# Mutations at the interface of an antibody Fv with a Chitinophaga SdpI/YhfL family protein

The surface covered by the antibody Fv on its target, an SdpI/YhfL family protein from Chitinophaga, had two parts. One was a helix presenting threonine, alanine and tyrosine side chains, preceded by lysine-bearing loops. The other was a largely acidic loop near the C-terminus.

Target sequence: MKEIIQSTYFNASLLAGIVFLTMGFFIRRFPPKSKNTWYGYRSTLSTKNTAMWYAANNHAAYISRRLGTLLIIFGIGCAIFFTRQTEVFFYCTITPVIMSVLYMAGYTEWRLSQEFDEEGNRMEE

Starting design: VH: QVQLVQSGAEVKKPGASVKVSCKAFGYTFTSYTIHWVRQAPGQGLEWVGWISPKRGRTNYAQKFQGRVTMTRDTSISTAYMELSRLRSDDTAVYYCARNEYDDNTFDIWGQGTMVTVSS VL: DIQMTQSPSSVSASVGDRVTIACRASESIKGLLNWYQQRPGKAPQLLIYAADNLESGVPSRFSGSGSGTDFTLTINSLQPEDFATYYCQQHWGKSATFGGGTKLEIK

The two are predicted to dock like this:
Amino acid sequence: MKEIIQSTYFNASLLAGIVFLTMGFFIRRFPPKSKNTWYGYRSTLSTKNTAMWYAANNHAAYISRRLGTLLIIFGIGCAIFFTRQTEVFFYCTITPVIMSVLYMAGYTEWRLSQEFDEEGNRMEE
Amino acid sequence: QVQLVQSGAEVKKPGASVKVSCKAFGYTFTSYTIHWVRQAPGQGLEWVGWISPKRGRTNYAQKFQGRVTMTRDTSISTAYMELSRLRSDDTAVYYCARNEYDDNTFDIWGQGTMVTVSS
Amino acid sequence: DIQMTQSPSSVSASVGDRVTIACRASESIKGLLNWYQQRPGKAPQLLIYAADNLESGVPSRFSGSGSGTDFTLTINSLQPEDFATYYCQQHWGKSATFGGGTKLEIK
């Protein structure tokens, strides 16, 4: 237990990557049926109507799996490259996690704005 | 009472055009998209297209692209569907329906307008 | 446009029977499938929305299920008023296409 925590494999990118990947597969397998479900991607756009809710969660699940995979690969790379848990090591592994959260939200909102008009009507299939 | 009331039956010759009206009562007309659905005698439902009354944005089924034009007059809460170059297989009952955005359903339907195309 | 295939095209059944109607989409429509009931000479009426949610005032003997491409409507213990034509309809895509319909007839 303590040896695992002190390992360079115990880093933010690897841990968040596993979470993103698991969450992405969970939402893909168990799509939240409605905006009243306790889990799922929530924003002003995603809760506007049922079609936008499903679309948002589909996009979020997709990008979460891709970001999760990239974070895992990056986290393993950092674990091999760094020999110690330095201050630089923490910044290098945390920064991609923060960027991934922002990117997931930005990607999902961008996809919704391209697929749906201001009134919630689908513009593209 | 929320309802959609459509114009009366039409008899047309092949090659002519028909314009069916759909007047909304009891709700804010500009807040809901109007869909048009037709049903040939003894056949199933066929989606024609929609019009968003607020901005007049339209979307038509690929089958009707180039022959159908949907318009609205927000001052009288009325949507219109015009189908040109009529053929005998366009004979059908034409319905307008209100789209409930929250659930993406057609919750209110007009009574239907029979359009008969015969030579 | 997303194509909807509905089966069977007609069903003959008795009062009290259980009937299942299937609907298949040409591509995933997630859970955005609606079921409508149409009695002769009348406009269709909404029964089920978003695959499995009963519309207000619809009897509990109606139920829906499915996601993605394969959906079903089930009527438990048929009543005389249930003899009508049933349509599935997707509203996931830009279009709002309907299935071919299933006519439910008394045996």

Residues were numbered sequentially along each chain, not by an antibody convention, and those without a heavy-chain or light-chain label are identified as the target's. All structures and outcomes were computed, so each change in binding described here was a prediction rather than a measurement. Each mutant was compared with the working design, the best so far, which was initially the starting design.

## 1. Light-chain Gly93Glu

Light-chain Gly93, in CDR-L3, only grazed target Arg122. Glutamate here was predicted to weaken binding greatly and was not kept. The complex could not be modelled reliably, but the loop may have lacked room for a side chain or needed glycine's backbone flexibility.

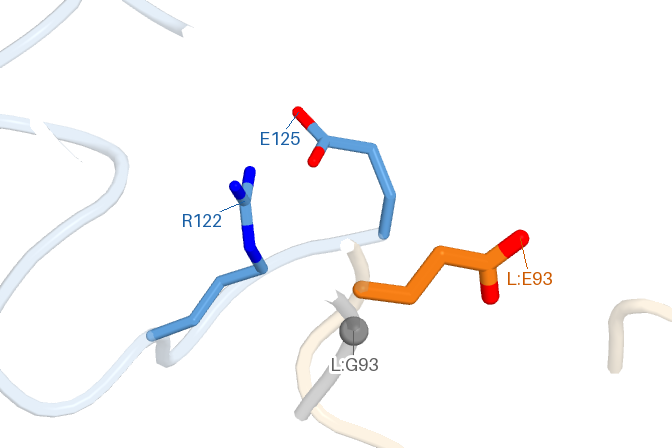
Light-chain Gly93Glu is shown with the old side chain in gray, the new one in orange, and target Arg122 and Glu125 in blue. Only one of the repeated predictions is pictured each time, with dashes for its possible hydrogen bonds; the text goes by what most predictions agree on, which may be fewer bonds.

## 2. Light-chain Lys94Tyr

Light-chain Lys94 lay against target Met123 and Glu125 and hydrogen-bonded to the Met123 backbone. With tyrosine, predicted affinity was essentially unchanged, and lysine stayed. The ring rested against target Arg122 and Glu124 instead, suggesting an even exchange of contacts.

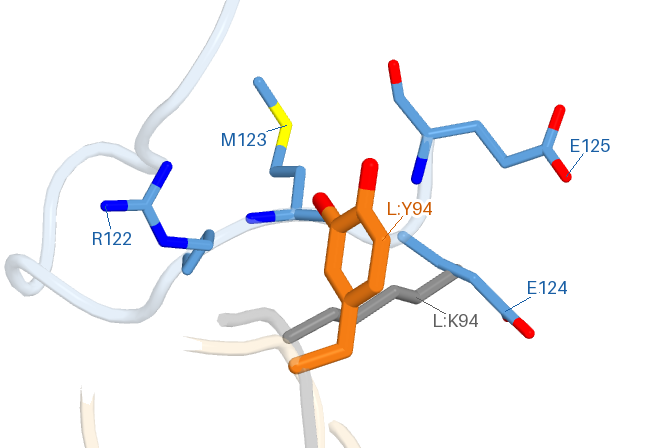
Light-chain Lys94Tyr is shown beside target Arg122, Met123, Glu124 and Glu125.

## 3. Light-chain Leu32Phe

Light-chain Leu32, in CDR-L1, sat against Thr50, Ala51 and Tyr54 of the target helix. The phenylalanine mutant came out behind in the prediction and was set aside. No dependable binding geometry emerged; the rigid ring, though also hydrophobic, may have fitted the helix less well than branched leucine.

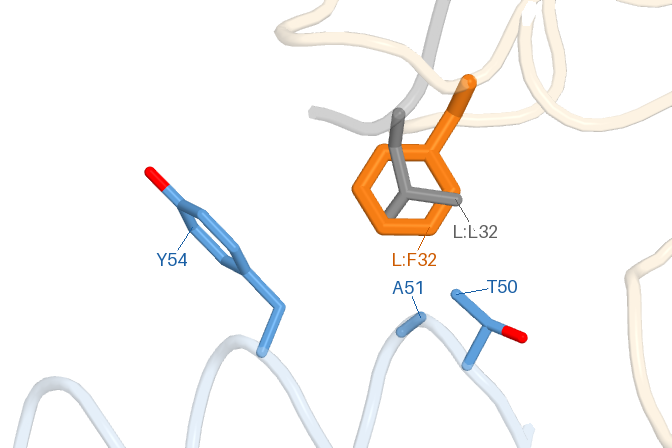
Light-chain Leu32Phe appears with target Thr50, Ala51 and Tyr54.

## 4. Light-chain Trp92Glu

Light-chain Trp92, in CDR-L3, spanned both parts of the site, touching target Tyr54, Ala55 and Arg122 and making a backbone hydrogen bond with the last. Glutamate was expected to hurt binding severely and was rejected. The mutant could not be placed with confidence. A possible charge pairing with the arginine was apparently no substitute for the broad indole surface.

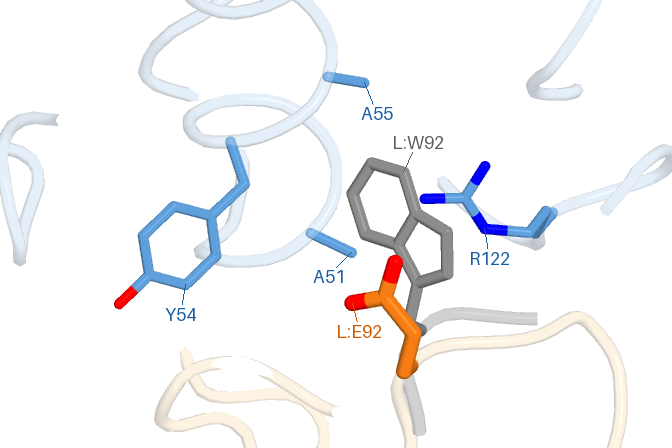
Light-chain Trp92Glu is drawn among target Ala51, Tyr54, Ala55 and Arg122.

## 5. Light-chain Trp92Lys

The same tryptophan, lying between the target helix and Arg122, was next changed to lysine. Predicted affinity was far lower, and tryptophan remained. Again there was no trustworthy model. Since both charges fared badly, loss of the ring was the likelier cause.

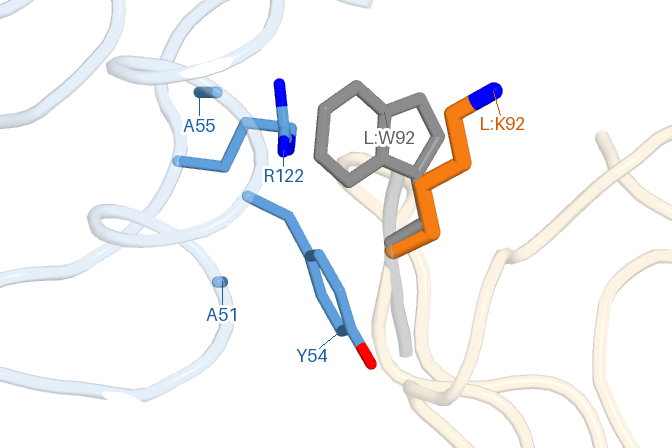
Light-chain Trp92Lys is drawn among target Ala51, Tyr54, Ala55 and Arg122.

## 6. Light-chain Asp52Glu

Light-chain Asp52, in CDR-L2, formed a salt bridge with target Lys33. The glutamate mutant came out about level in the prediction, so aspartate was retained. The bridge persisted, probably because the flexible lysine could accommodate an acid one methylene longer.

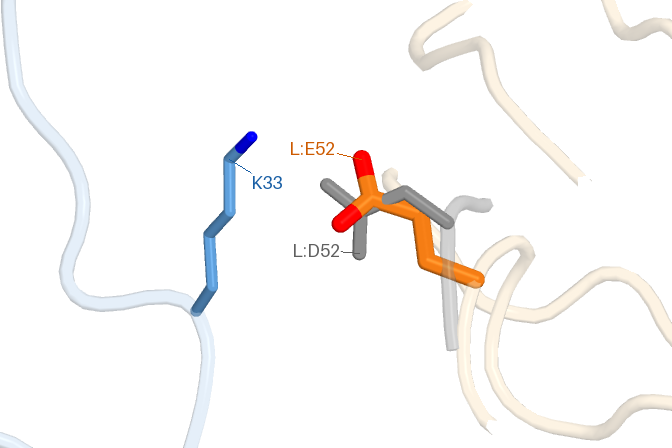
Light-chain Asp52Glu is shown with target Lys33.

## 7. Light-chain Gly93Gln

Glutamine replaced light-chain Gly93, which had made only marginal contact with target Arg122. The mutation was predicted to weaken binding and was dropped. Its contacts remained uncertain. The penalty was smaller than with glutamate, suggesting that a side chain was costly here and that negative charge near the acidic target loop added to the cost.

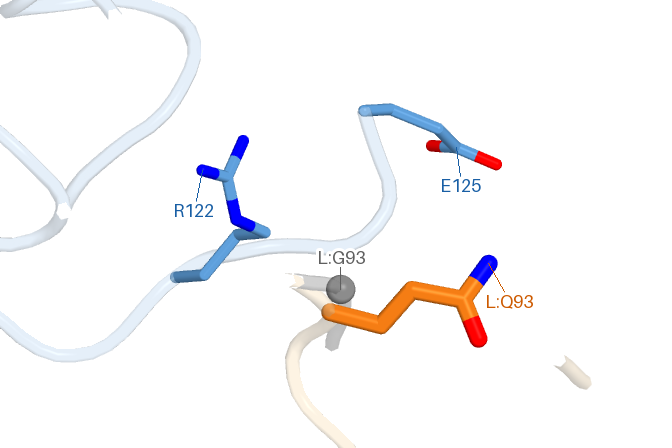
Light-chain Gly93Gln appears beside target Arg122 and Glu125.

## 8. Heavy-chain Asp102Tyr

Heavy-chain Asp102, in CDR-H3, held target Thr50 through backbone hydrogen bonds. Tyrosine was predicted to strengthen binding, and this mutant became the working design. The hydrogen bonds survived and the new side chain leaned against target Lys48, while heavy-chain Tyr101 gained contacts with target Lys48, Asn49 and Gly120. A residue longer than aspartate may have let the loop settle more favorably.

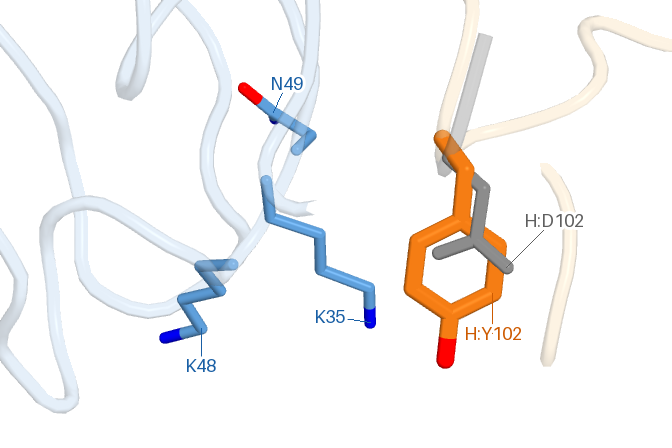
Heavy-chain Asp102Tyr is shown with target Lys35, Lys48 and Asn49.

## 9. Heavy-chain Tyr102Glu

The new heavy-chain Tyr102, touching target Lys48 and bonded to Thr50, was changed to glutamate. Predicted affinity was about the same, and tyrosine was kept. The backbone bonds remained, but the Lys48 contact disappeared. Heavy-chain Tyr101 also lost target Asn49 and Gly120, and heavy-chain Asp103 lost a hydrogen bond to target Thr50. In return, heavy-chain Asn104 bonded to the target Ala51 backbone and light-chain Lys94 reached target Glu124. These shifts may have balanced, implying that neither a ring nor removal of the charge was essential to improve on aspartate.

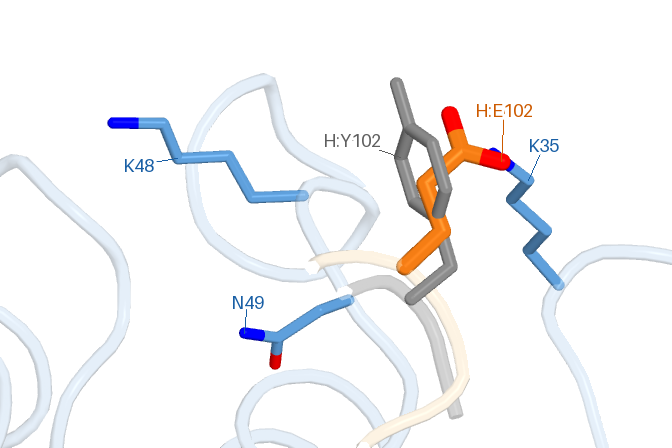
Heavy-chain Tyr102Glu is shown with target Lys35, Lys48 and Asn49.

## 10. Light-chain Leu32Met

Methionine replaced light-chain Leu32, which covered target Thr50, Ala51 and Tyr54. Predicted affinity was lower, so leucine stayed. Methionine touched the same residues, while light-chain Lys94 gained contact with target Arg122 and heavy-chain Tyr101 lost target Gly120. These contacts did not readily explain the loss, although, as with phenylalanine, side-chain shape may have mattered.

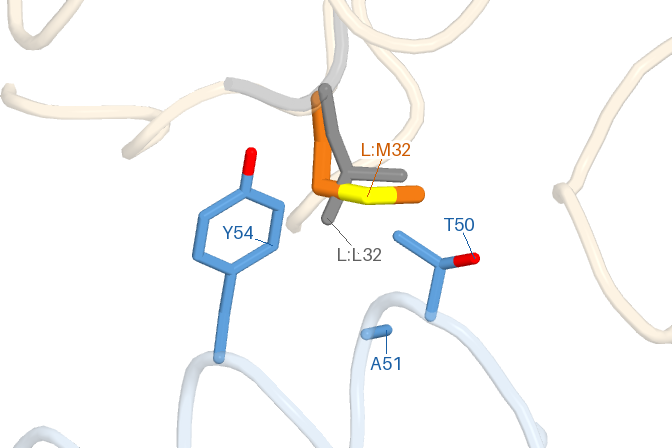
Light-chain Leu32Met appears with target Thr50, Ala51 and Tyr54.

## 11. Light-chain Trp92Tyr

In the working design, light-chain Trp92 contacted target Ala51 as well as Tyr54, Ala55 and Arg122. The tyrosine mutant came out far behind in the prediction and was discarded. It gave no reliable complex. Aromatic character alone seemed insufficient, perhaps because the larger indole was needed to span helix and loop.

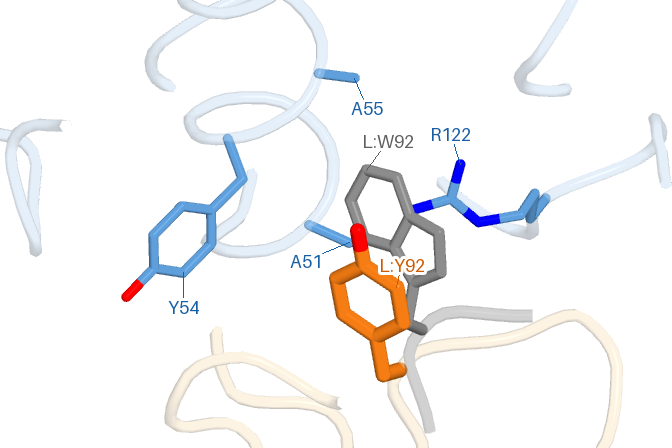
Light-chain Trp92Tyr is drawn among target Ala51, Tyr54, Ala55 and Arg122.

## 12. Light-chain Gly31Trp

Light-chain Gly31, in CDR-L1, just brushed target Tyr54. Tryptophan was predicted to weaken binding sharply, leaving the working design unaltered. The bound arrangement was unresolved, but such bulk could have crowded the helix or distorted the antibody loop.

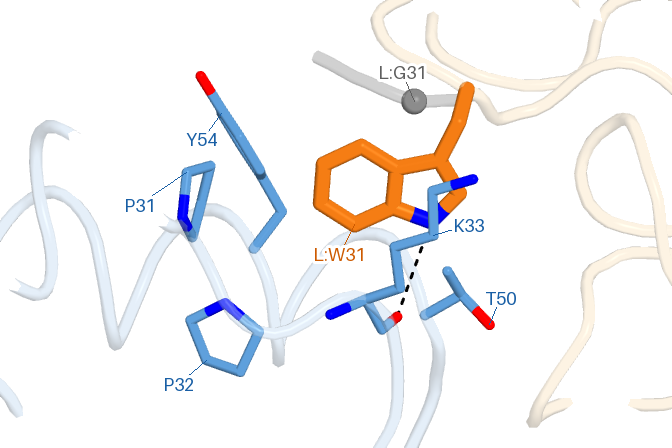
Light-chain Gly31Trp is shown near target Pro31, Pro32, Lys33, Thr50 and Tyr54.

## 13. Heavy-chain Arg55Ser

Heavy-chain Arg55, in CDR-H2, lay along target Glu118 and formed a salt bridge with it. Serine was expected to help binding and was carried forward alongside heavy-chain Tyr102. It hydrogen-bonded to target Glu119 instead. Exposed salt bridges often contribute little, and a short polar side chain may have been less costly to immobilize and desolvate.

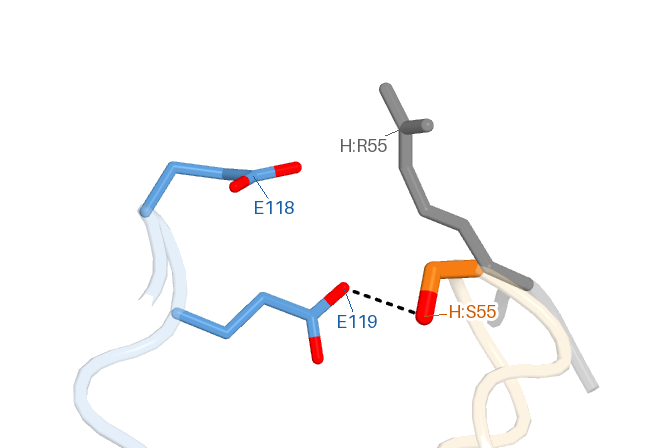
Heavy-chain Arg55Ser appears beside target Glu118 and Glu119.

## 14. Heavy-chain Asn104Leu

Heavy-chain Asn104, in CDR-H3, had initially hydrogen-bonded to the backbone of target Thr50 and Ala51, but in the working design it scarcely reached Ala51. The leucine mutant came out ahead in the prediction and was adopted. Leucine nestled against target Asn49 and Ala51, although heavy-chain Asp103 lost its hydrogen bond to target Thr50. Nonpolar packing probably offered more than an underused amide.

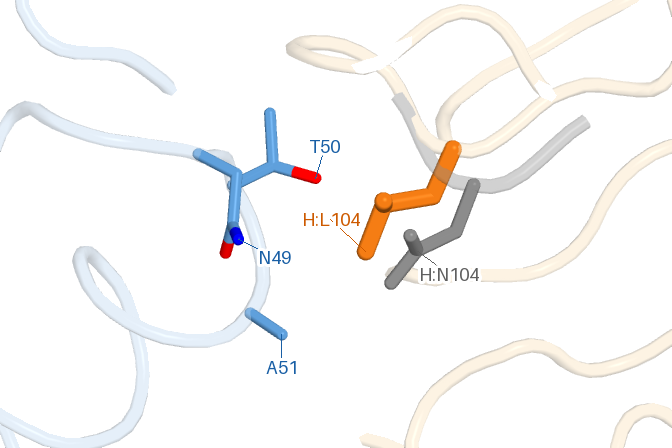
Heavy-chain Asn104Leu is shown with target Asn49, Thr50 and Ala51.

## 15. Heavy-chain Leu104Trp

Heavy-chain Leu104, seated against target Asn49 and Ala51, was enlarged to tryptophan. Predicted affinity was much lower, and leucine was retained. No convincing complex was obtained; the indole was plausibly too large for the space.

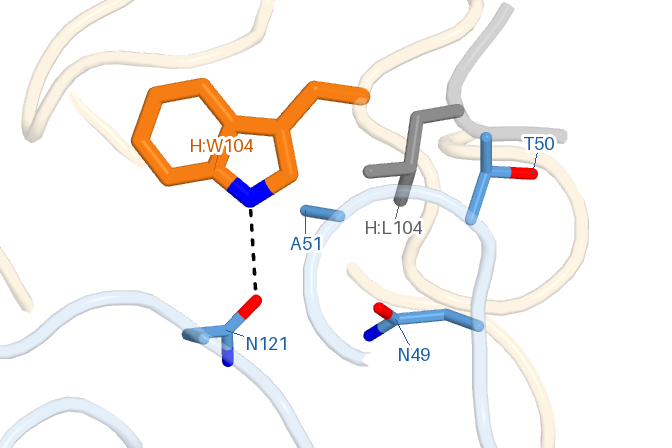
Heavy-chain Leu104Trp is shown with target Asn49, Thr50, Ala51 and Asn121.

## The final design and the preferences of the target

The best design combined heavy-chain Arg55Ser, Asp102Tyr and Asn104Leu with the original light chain. It came out far ahead of the starting design in the prediction, although its interface was modelled with only moderate confidence.

Final design: VH: QVQLVQSGAEVKKPGASVKVSCKAFGYTFTSYTIHWVRQAPGQGLEWVGWISPKSGRTNYAQKFQGRVTMTRDTSISTAYMELSRLRSDDTAVYYCARNEYYDLTFDIWGQGTMVTVSS VL: DIQMTQSPSSVSASVGDRVTIACRASESIKGLLNWYQQRPGKAPQLLIYAADNLESGVPSRFSGSGSGTDFTLTINSLQPEDFATYYCQQHWGKSATFGGGTKLEIK

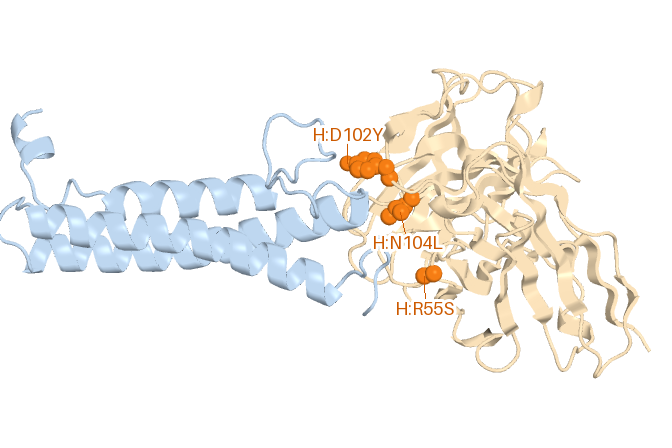
The final complex is shown with the target in pale blue, the binder in pale orange and the side chains that differ from the start as orange spheres.

At the target helix, the predictions favored closely fitted hydrophobic side chains: light-chain Trp92 bridging to target Arg122, light-chain Leu32 over target Thr50, Ala51 and Tyr54, and heavy-chain Leu104 against target Asn49 and Ala51. Heavy-chain position 102 supplied backbone hydrogen bonds to target Thr50, with tyrosine preferred to aspartate and glutamate about as good as tyrosine.

Around this core, the favored contacts were mostly polar. Heavy-chain Ser55 joined heavy-chain Ser52 in bonding to target Glu119, and either acid at light-chain position 52 paired with target Lys33. Heavy-chain Arg57 formed salt bridges with target Asp117 and Glu118, and heavy-chain Trp50 covered target Asn121, though neither was varied. Light-chain position 94 accepted lysine or tyrosine.

The predictions disfavored every tested replacement of light-chain Trp92 and Leu32, the side chains tried at light-chain Gly31 and Gly93, and a residue as bulky as tryptophan at heavy-chain position 104.